User: The target is the ribosomal protein S18 acetylase RimI-like enzyme from Acidobacteriaceae.

Target sequence: MAFTIRPGELGDAAGIALVHVQSWKSTYRGIVPDTYLAALEIESRAEMWKGQLLSGDSLIFVAEDESGVVGFAAAGSLRESVDDYDAELYAIYLLDTRQRQGAGRMLVHALAVGLRARGFKSFLVWVLEQNPSVSFYKSLGGVQVAQKSVEIGGVYLPEIACGWSSIDQLVL

Starting binder sequence: MKSYEEVKDELFKWVDKNPELVGIPLSEKQYEEIESDLAEAYKKSKNEEELKKELKKIRLKVWRWLIIN

Computed backbone of the complex, before any changes:
């Protein structure tokens, strides 16, 4: 199945939000509390993605096919300092039916190219240790460089940071 | 223009009623940064419209801090 990878546009906010909410509910079922997942709403998340797209503070790409937006990724500067790193992947998600078709690598490539053009030299992602995508990041050459605990819905869960010391490692 | 305390109360009420942010507590450093951003927004805004624009920027920053991959 062919995908187009392109910069996110304002009109994509609803599609991004749908992918984000649906992917969270499927990925984290049995990991984060059901009450937290049940409270996620596409409309409120779409308003926030619209704000992110208008602000330009985040670099946002979408994966698109004939059905519309089927994936997205967002990145920018670090939210918390981690020594020797300067850029962070904030989110990457694909609809379950579109996974394992190379779109994730293409989204990361697009982000890496865009971040490098903006002067960023390294790349990091914080991910819940129980998220299956940890293996995806490691397959791209990411290595664990940090760990912390995060509270979600009253539950403490381990998070790890996977890092790439040179963002060139992610440019295909 | 609303008072500083009214604007601060509204911001934290927005956090509390946003389902995707509920249950992810702000750190003391994040709270202090929000207070600083809010004071600066209030100081530099000349009217309600300018203040609303600055408040949207603060909300977007808070949302970005608290979403999890």
């Amino acid at each position: 199945m062919a995908f187009t990878i392109r910069p996110g546009e304002l009109g994509d906010a609803a599609g991004i939000a749908l992918v984000h909410v649906q992917s969270w509910k499927s990925t984290y079922r049995g990991i984060v509390p059901d009450t937290y997942l049940a409270a996620l709403e596409i409309e409120s998340r779409a308003e926030m993605w619209k704000g992110q797209l208008l602000s330009g503070d985040s670099l946002i790409f979408v994966a698109e096919d004939e059905s519309g937006v089927v994936g997205f990724a967002a990145a920018g500067s670090l939210r918390e300092s981690v020594d020797d790193y300067d850029a962070e992947l904030y989110a990457i998600y694909l609809l379950d039916t579109r996974q394992r078709q190379g779109a994730g690598r293409m989204l990361v490539h697009a982000l890496a190219v865009g971040l490098r053009a903006r002067g960023f030299k390294s790349f990091l992602v914080w991910v819940l240790e129980q998220n299956p995508s940890v293996s995806f990041y490691k397959s791209l050459g990411g290595v664990q460089v940090a760990q912390k605990s995060v509270e979600i819905g009253g539950v403490y869960l381990p998070e790890i940071a996977c890092g790439w010391s040179s963002i060139d490692q992610l440019v295909l | 223009m609303k008072s500083y305390e009214e604007v601060k109360d509204e911001l934290f009420k927005w956090v509390d009623k946003n389902p995707e942010l509920v249950g992810i507590p702000l750190s003391e450093k994040q709270y202090e940064e929000i207070e600083s951003d809010l004071a600066e927004a209030y100081k530099k805004s000349k009217n309600e419209e300018e203040l609303k624009k600055e408040l949207k920027k603060i909300r977007l920053k808070v949302w970005r801090w608290l979403i999890i991959n």

Model: All structures here are computed, and the effect of each change is inferred from a predicted interface rather than measured.

User: What happens with P19E and E20K together in the binder?

Model: This mutant ranks worse, and the parent sequence stays. In the binder's first helix, P19 rests against target A39, while E20 touches target L40, forms a backbone hydrogen bond to Y36 and makes a salt bridge with R45. Lysine could repel that arginine, but the mutant has no reliable placement, and either change could be responsible.

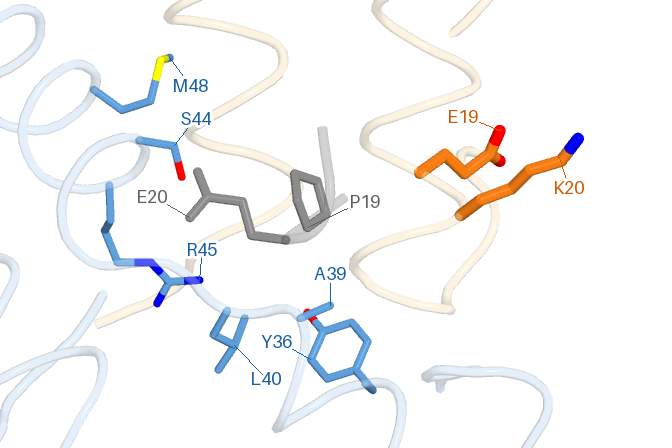
P19E and E20K overlaid on the parent's pose near target A39, L40 and R45, with old side chains gray, new ones orange and target residues blue. Dashes in these pictures mark polar contacts in a single prediction; some don't hold up in repeat predictions, and the text doesn't count them.

User: How about G23V with L60W?

Model: The pair is predicted to be harmful. Binder G23, in a loop, makes a backbone hydrogen bond with target G153. L60, in the third helix, lies against target G51 and bonds through its backbone to Q52. Valine may restrict the loop, or tryptophan may be too bulky, though no dependable pose emerges to settle it.

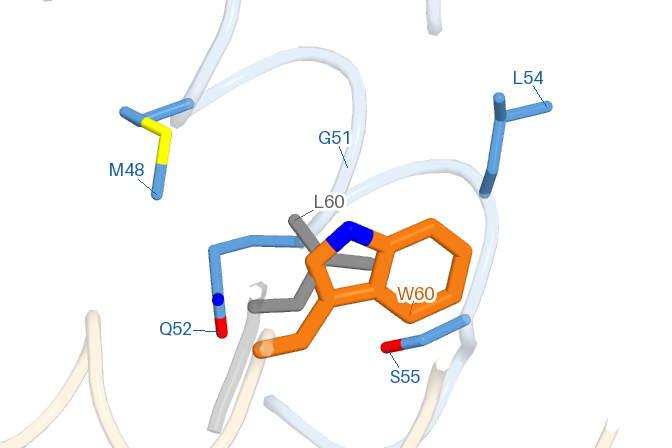
L60W beside target G51, Q52 and S55.

User: And N18Q, in the first helix?

Model: It ranks better and joins the parent sequence. Neither amide touches the target consistently, so direct contacts don't explain the gain. Elsewhere, binder W63 picks up target E47 and G51, and binder R64 settles against target R79 while losing a hydrogen bond to Q52. Binder I68 loses its backbone bond to target W24 and its contact with I152. Glutamine generally suits helices better than asparagine, which might contribute.

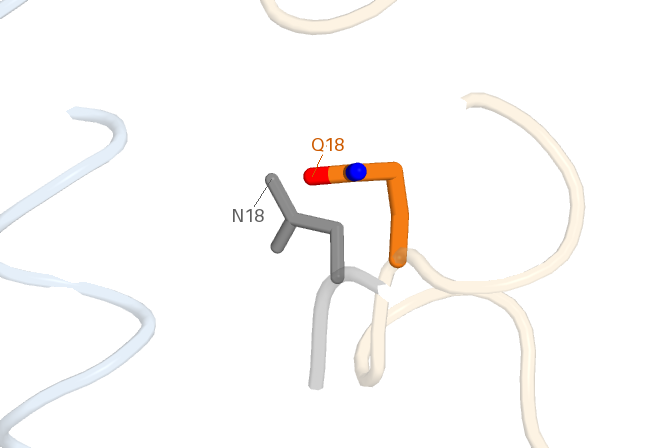
N18Q with the old binder overlaid on the new pose and no target residue close enough to draw.

User: What do W63S and N69I do?

Model: They rank far worse, with no convincing pose. Binder W63 covers target E47, M48 and G51, a surface too broad for serine. N69, the binder's last residue, touches target A91 and hydrogen-bonds to Y137 and the backbones of I92 and W126, while its own backbone bonds to target Y28 and Y93. Isoleucine has no polar side chain to offer there. Either loss could be costly.

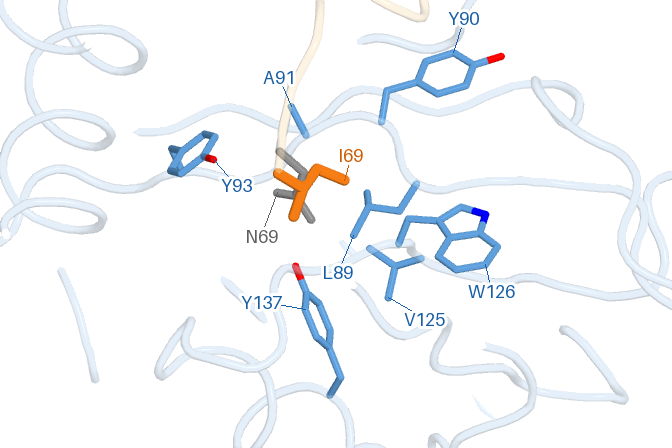
N69I among target A91, Y93, W126 and Y137.

User: What about P19E with N69Q?

Model: The mutant ranks worse and cannot be placed with confidence. Binder P19 now only grazes target S44. Glutamine keeps the amide of N69, but its extra carbon may misalign the bonds to target I92, W126 and Y137. P19E could also contribute.

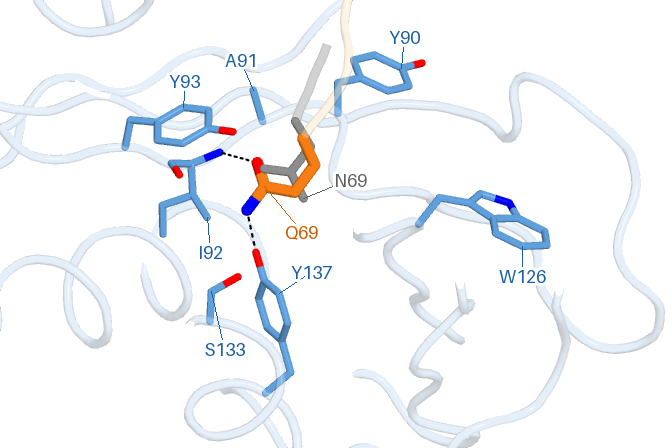
N69Q near target I92, W126 and Y137.

User: Does P25R alone make a difference?

Model: It is predicted to be very harmful. Binder P25 sits in the loop after the first helix, against target E151. Arginine could in principle pair with that glutamate, yet the pose becomes uncertain. Losing proline's rigidity may matter in this parent sequence, but the contacts give no clear explanation.

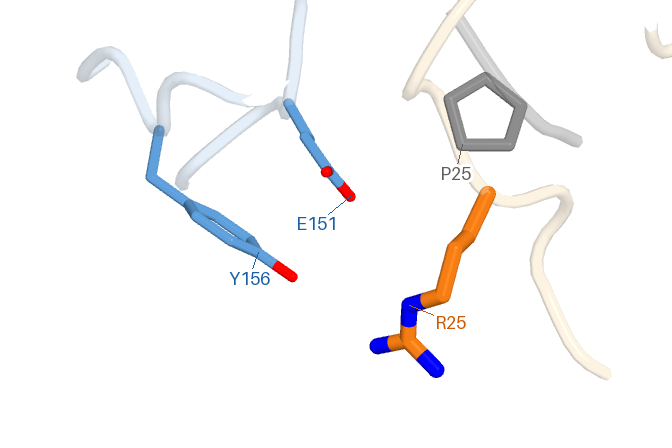
P25R beside target E151 and Y156.

User: And N69E by itself?

Model: This ranks far worse, with no reliable pose. Glutamate is longer than asparagine, negatively charged and unable to donate hydrogen bonds through its side chain. Binder N69 bonds to target Y137 and the backbones of I92 and W126, so this site probably needs a short, neutral amide.

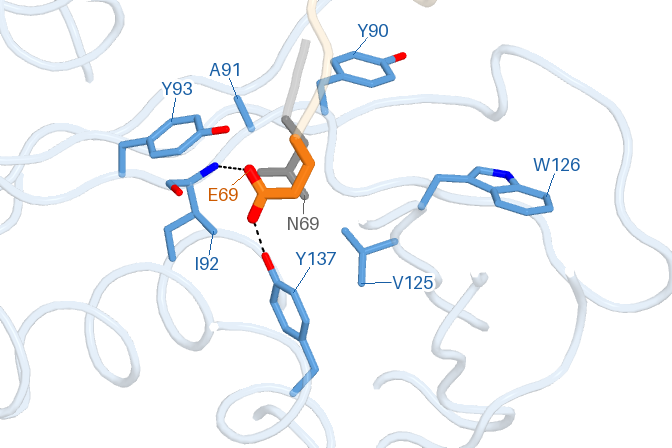
N69E among target I92, W126 and Y137.

User: How does W65Y fare?

Model: Far worse than the parent sequence. Binder W65, in the third helix, leans on target R79. Aromatic rings pair well with arginine, and tyrosine's smaller ring may do so less effectively. With no trustworthy pose for the mutant, that remains an inference.

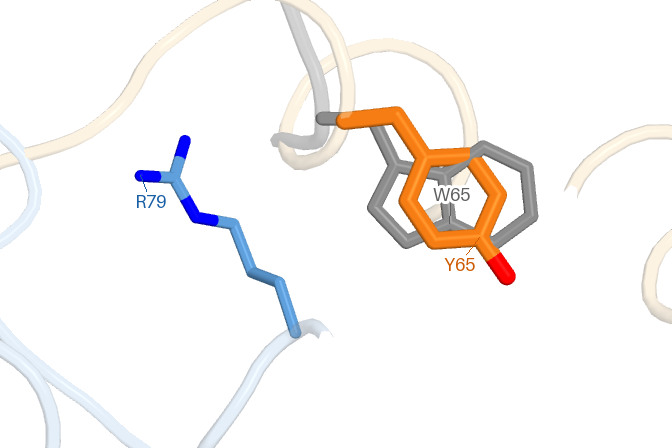
W65Y overlaid on the parent's pose beside target R79.

User: What if E20G and L66G come together?

Model: The predicted harm is large, and the placement is uncertain. Binder E20 lies against target R45, and binder L66 bonds to the same arginine through its backbone. Glycine can still make backbone bonds, but it removes both side chains and may loosen the first and third helices.

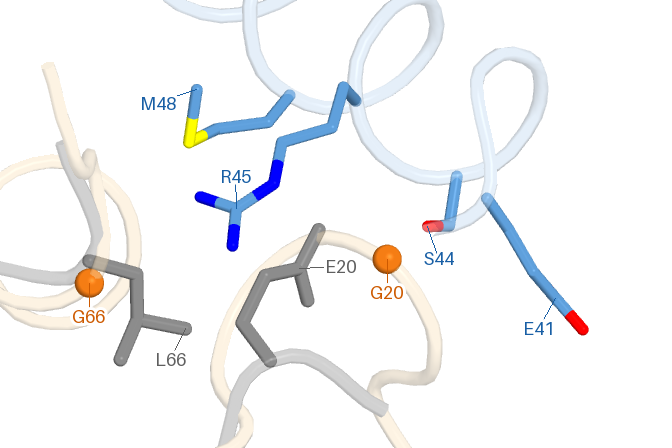
E20G and L66G overlaid on the parent's pose near target S44, R45 and M48.

User: What about L60F with R64F?

Model: That mutant ranks far worse and lacks a credible pose. Binder L60 touches target G51 and S55. Binder R64 lies against target R79 and Y90 and forms a salt bridge with D57. Phenylalanine cannot supply that charge, a plausible cause, although L60F is not tested separately.

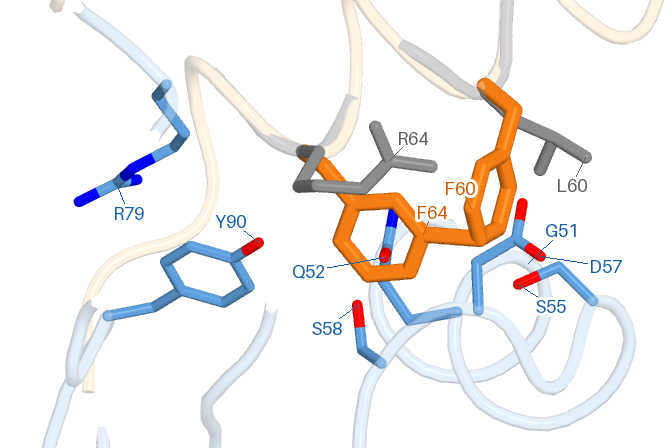
L60F and R64F overlaid on the parent's pose near target G51, S55, D57 and Y90.

User: And I24V with L66F?

Model: They rank worse, though the complex still has a defined pose. In the binder's loop, V24 keeps isoleucine's contacts with target Y36 and I152. F66 loses the backbone bond to target R45 and only brushes R79. Binder I68 regains its bond to target W24, but three contacts disappear: binder W63 with target E47, binder R64 with target R79, and binder I68 with target R45. The bulkier ring may shift the helix end.

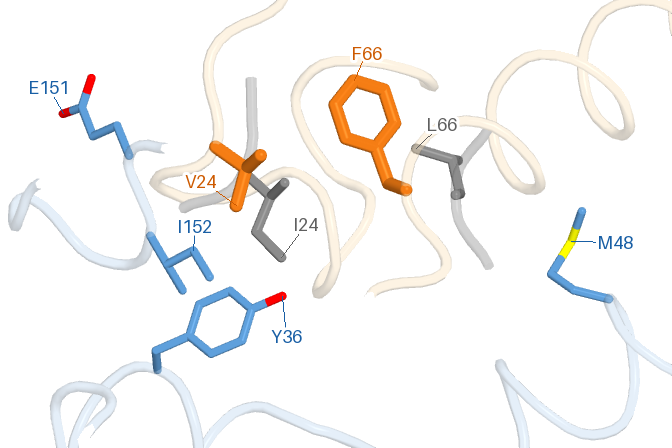
I24V and L66F with target Y36, M48 and I152.

User: How do V22S and I68L compare with the parent sequence?

Model: They rank far worse, leaving the pose unresolved. Binder V22, in the first helix, has only a glancing contact with target Y36. Binder I68, in the tail, nestles against target W24 and R45 and bonds through its backbone to H20. Leucine's different branching may fit poorly, or serine may remove useful hydrophobic bulk.

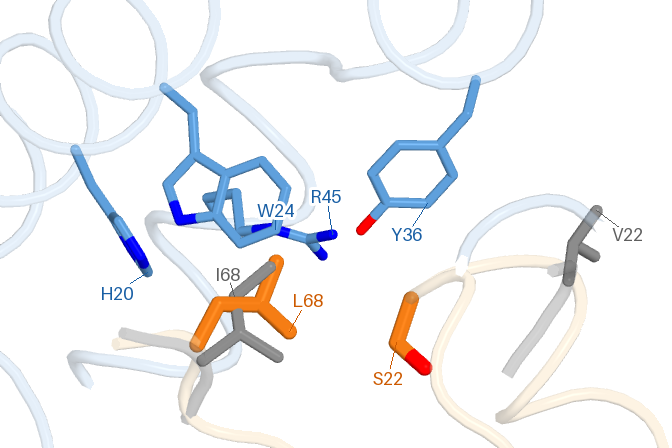
V22S and I68L near target H20, W24, Y36 and R45.

User: What is the effect of I24L with L66A?

Model: The combination is predicted to be very harmful, and no firm pose results. Binder I24 fits against target Y36 and I152, where leucine would present a different shape. Alanine could preserve binder L66's backbone bond to target R45, but offers less bulk. Their effects cannot be separated.

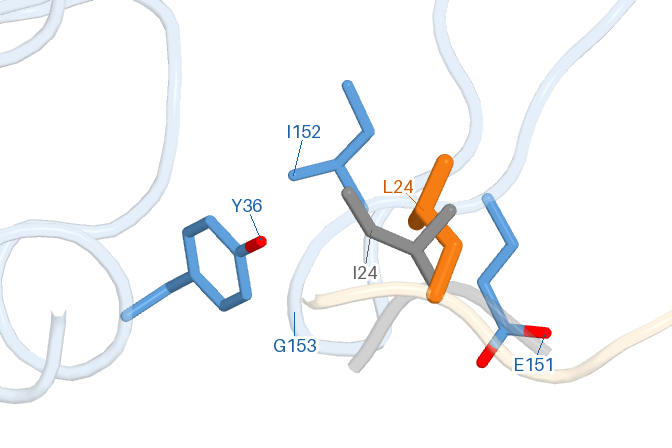
I24L overlaid on the parent's pose near target Y36 and I152.

User: And P19L with N69D?

Model: This ranks far worse, without a dependable placement. Binder P19 hardly reaches target S44. Aspartate matches N69 in size, but replaces a hydrogen-bond donor with negative charge near the backbones of target I92 and W126. That would fit the result for N69E, although P19L may share the blame.

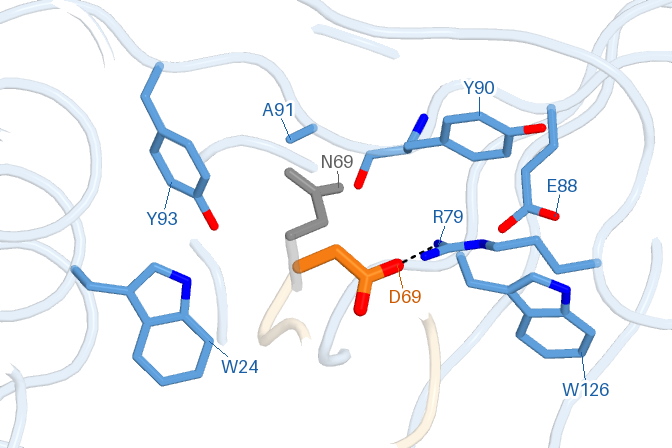
N69D near target A91, Y93 and W126.

User: What happens when P25R is combined with L60Y?

Model: The mutant ranks better, and both changes enter the parent sequence. Binder Y60 keeps leucine's contacts with target G51 and S55 and its backbone bond to Q52. R25 has no lasting contact where proline touched target E151, and binder I24 loses target I152. Since P25R alone ranks far worse, L60Y appears to compensate. Its flat, polar-tipped ring may suit this target helix, but the contacts don't account for the gain.

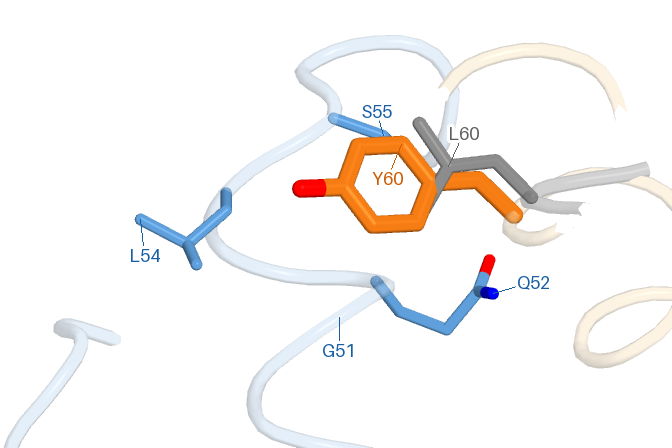
L60Y against target G51, Q52 and S55.

User: What does R64T do?

Model: It ranks far worse, and the pose is no longer reliable. Binder R64 stretches along target Q52 and Y90, pairs with D57 and bonds through its backbone to R79. Threonine is short, uncharged and less suited to a helix. Together with the mutant carrying R64F, this suggests a need for a long, positive side chain.

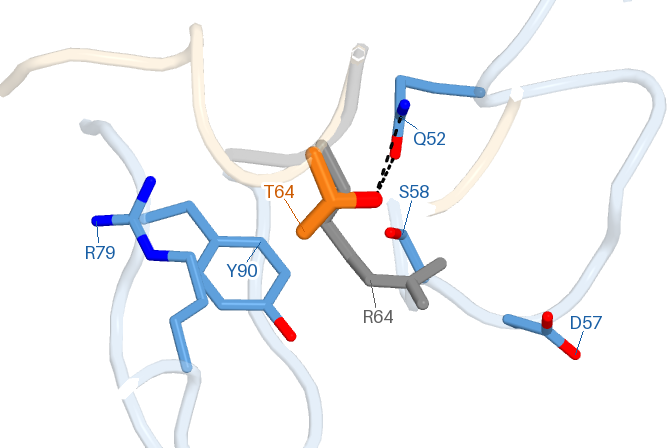
R64T near target Q52, D57, R79 and Y90.

User: How about I34L with Y60K?

Model: These are predicted to do considerable harm, with no convincing pose. Binder I34, in the second helix, makes no regular target contact. Lysine at 60 replaces the ring lying on target G51 and S55 with a flexible, charged chain that may cover them poorly. I34L could also disturb the binder's own fold.

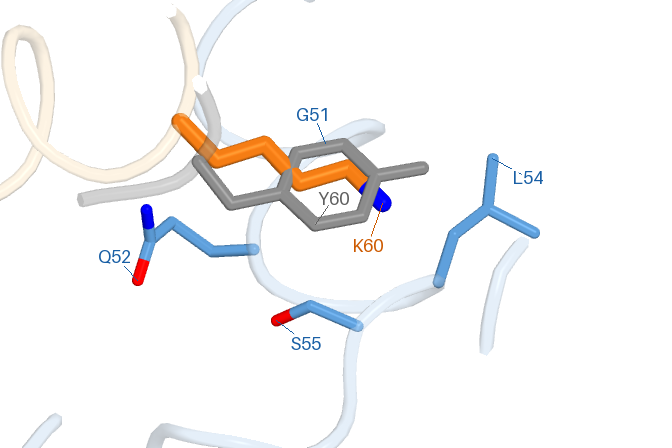
Y60K beside target G51, Q52 and S55.

User: And V22F with Q30R?

Model: This mutant ranks far better, and both changes are kept. Where valine just grazes target Y36, binder F22 makes a backbone hydrogen bond to it and rests against S44, R45 and M48. Binder Q30, in the second helix, has no stable contact, whereas R30 reaches the backbone of target R79 with a hydrogen bond. Binder G23 loses its bond to target G153, and binder I68 its contact with target R45. The ring's broader surface and arginine's reach may both help, but neither is tested alone.

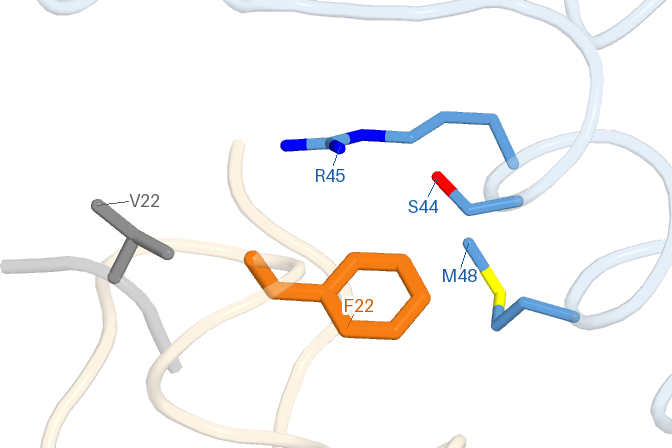
V22F near target S44, R45 and M48, with the old binder overlaid on the new pose.

User: Which design is best overall?

Model: The last mutant, carrying N18Q, V22F, P25R, Q30R and L60Y. It ranks far better than the start and has a confidently predicted interface.

Final binder sequence: MKSYEEVKDELFKWVDKQPELFGIRLSEKRYEEIESDLAEAYKKSKNEEELKKELKKIRYKVWRWLIIN

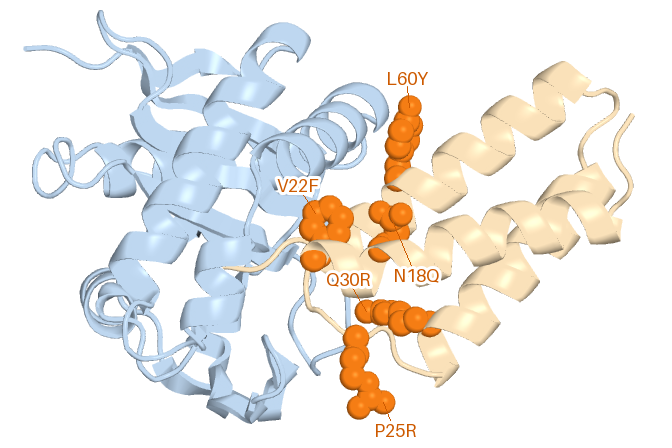
The final complex, with the target pale blue, the binder pale orange and the changed side chains as orange spheres.

User: What does this target want from a binder?

Model: The predictions favor aromatic side chains along one target helix: binder F22 against target S44, R45 and M48, binder W63 against target E47, M48 and G51, and binder Y60 against target G51, L54 and S55. Position 60 seems selective, since mutants with tryptophan, phenylalanine or lysine there rank lower, though each carries another change.

They also favor arginine at binder position 64 for target D57, and tryptophan at 65 against target R79. Binder R30 bonds to the backbone of target R79. Binder R25 pairs with target E151 in the final model, although that change is predicted to be harmful alone.

In the tail, the favored pattern is hydrophobic I67 against target M48, W49 and Y90, I68 against target W24, and a short, neutral amide at 69 bonding to target I92, W126 and Y137. The clearest things to avoid are glutamate at 69, threonine at 64 and tyrosine at 65, each of which ranks far worse on its own.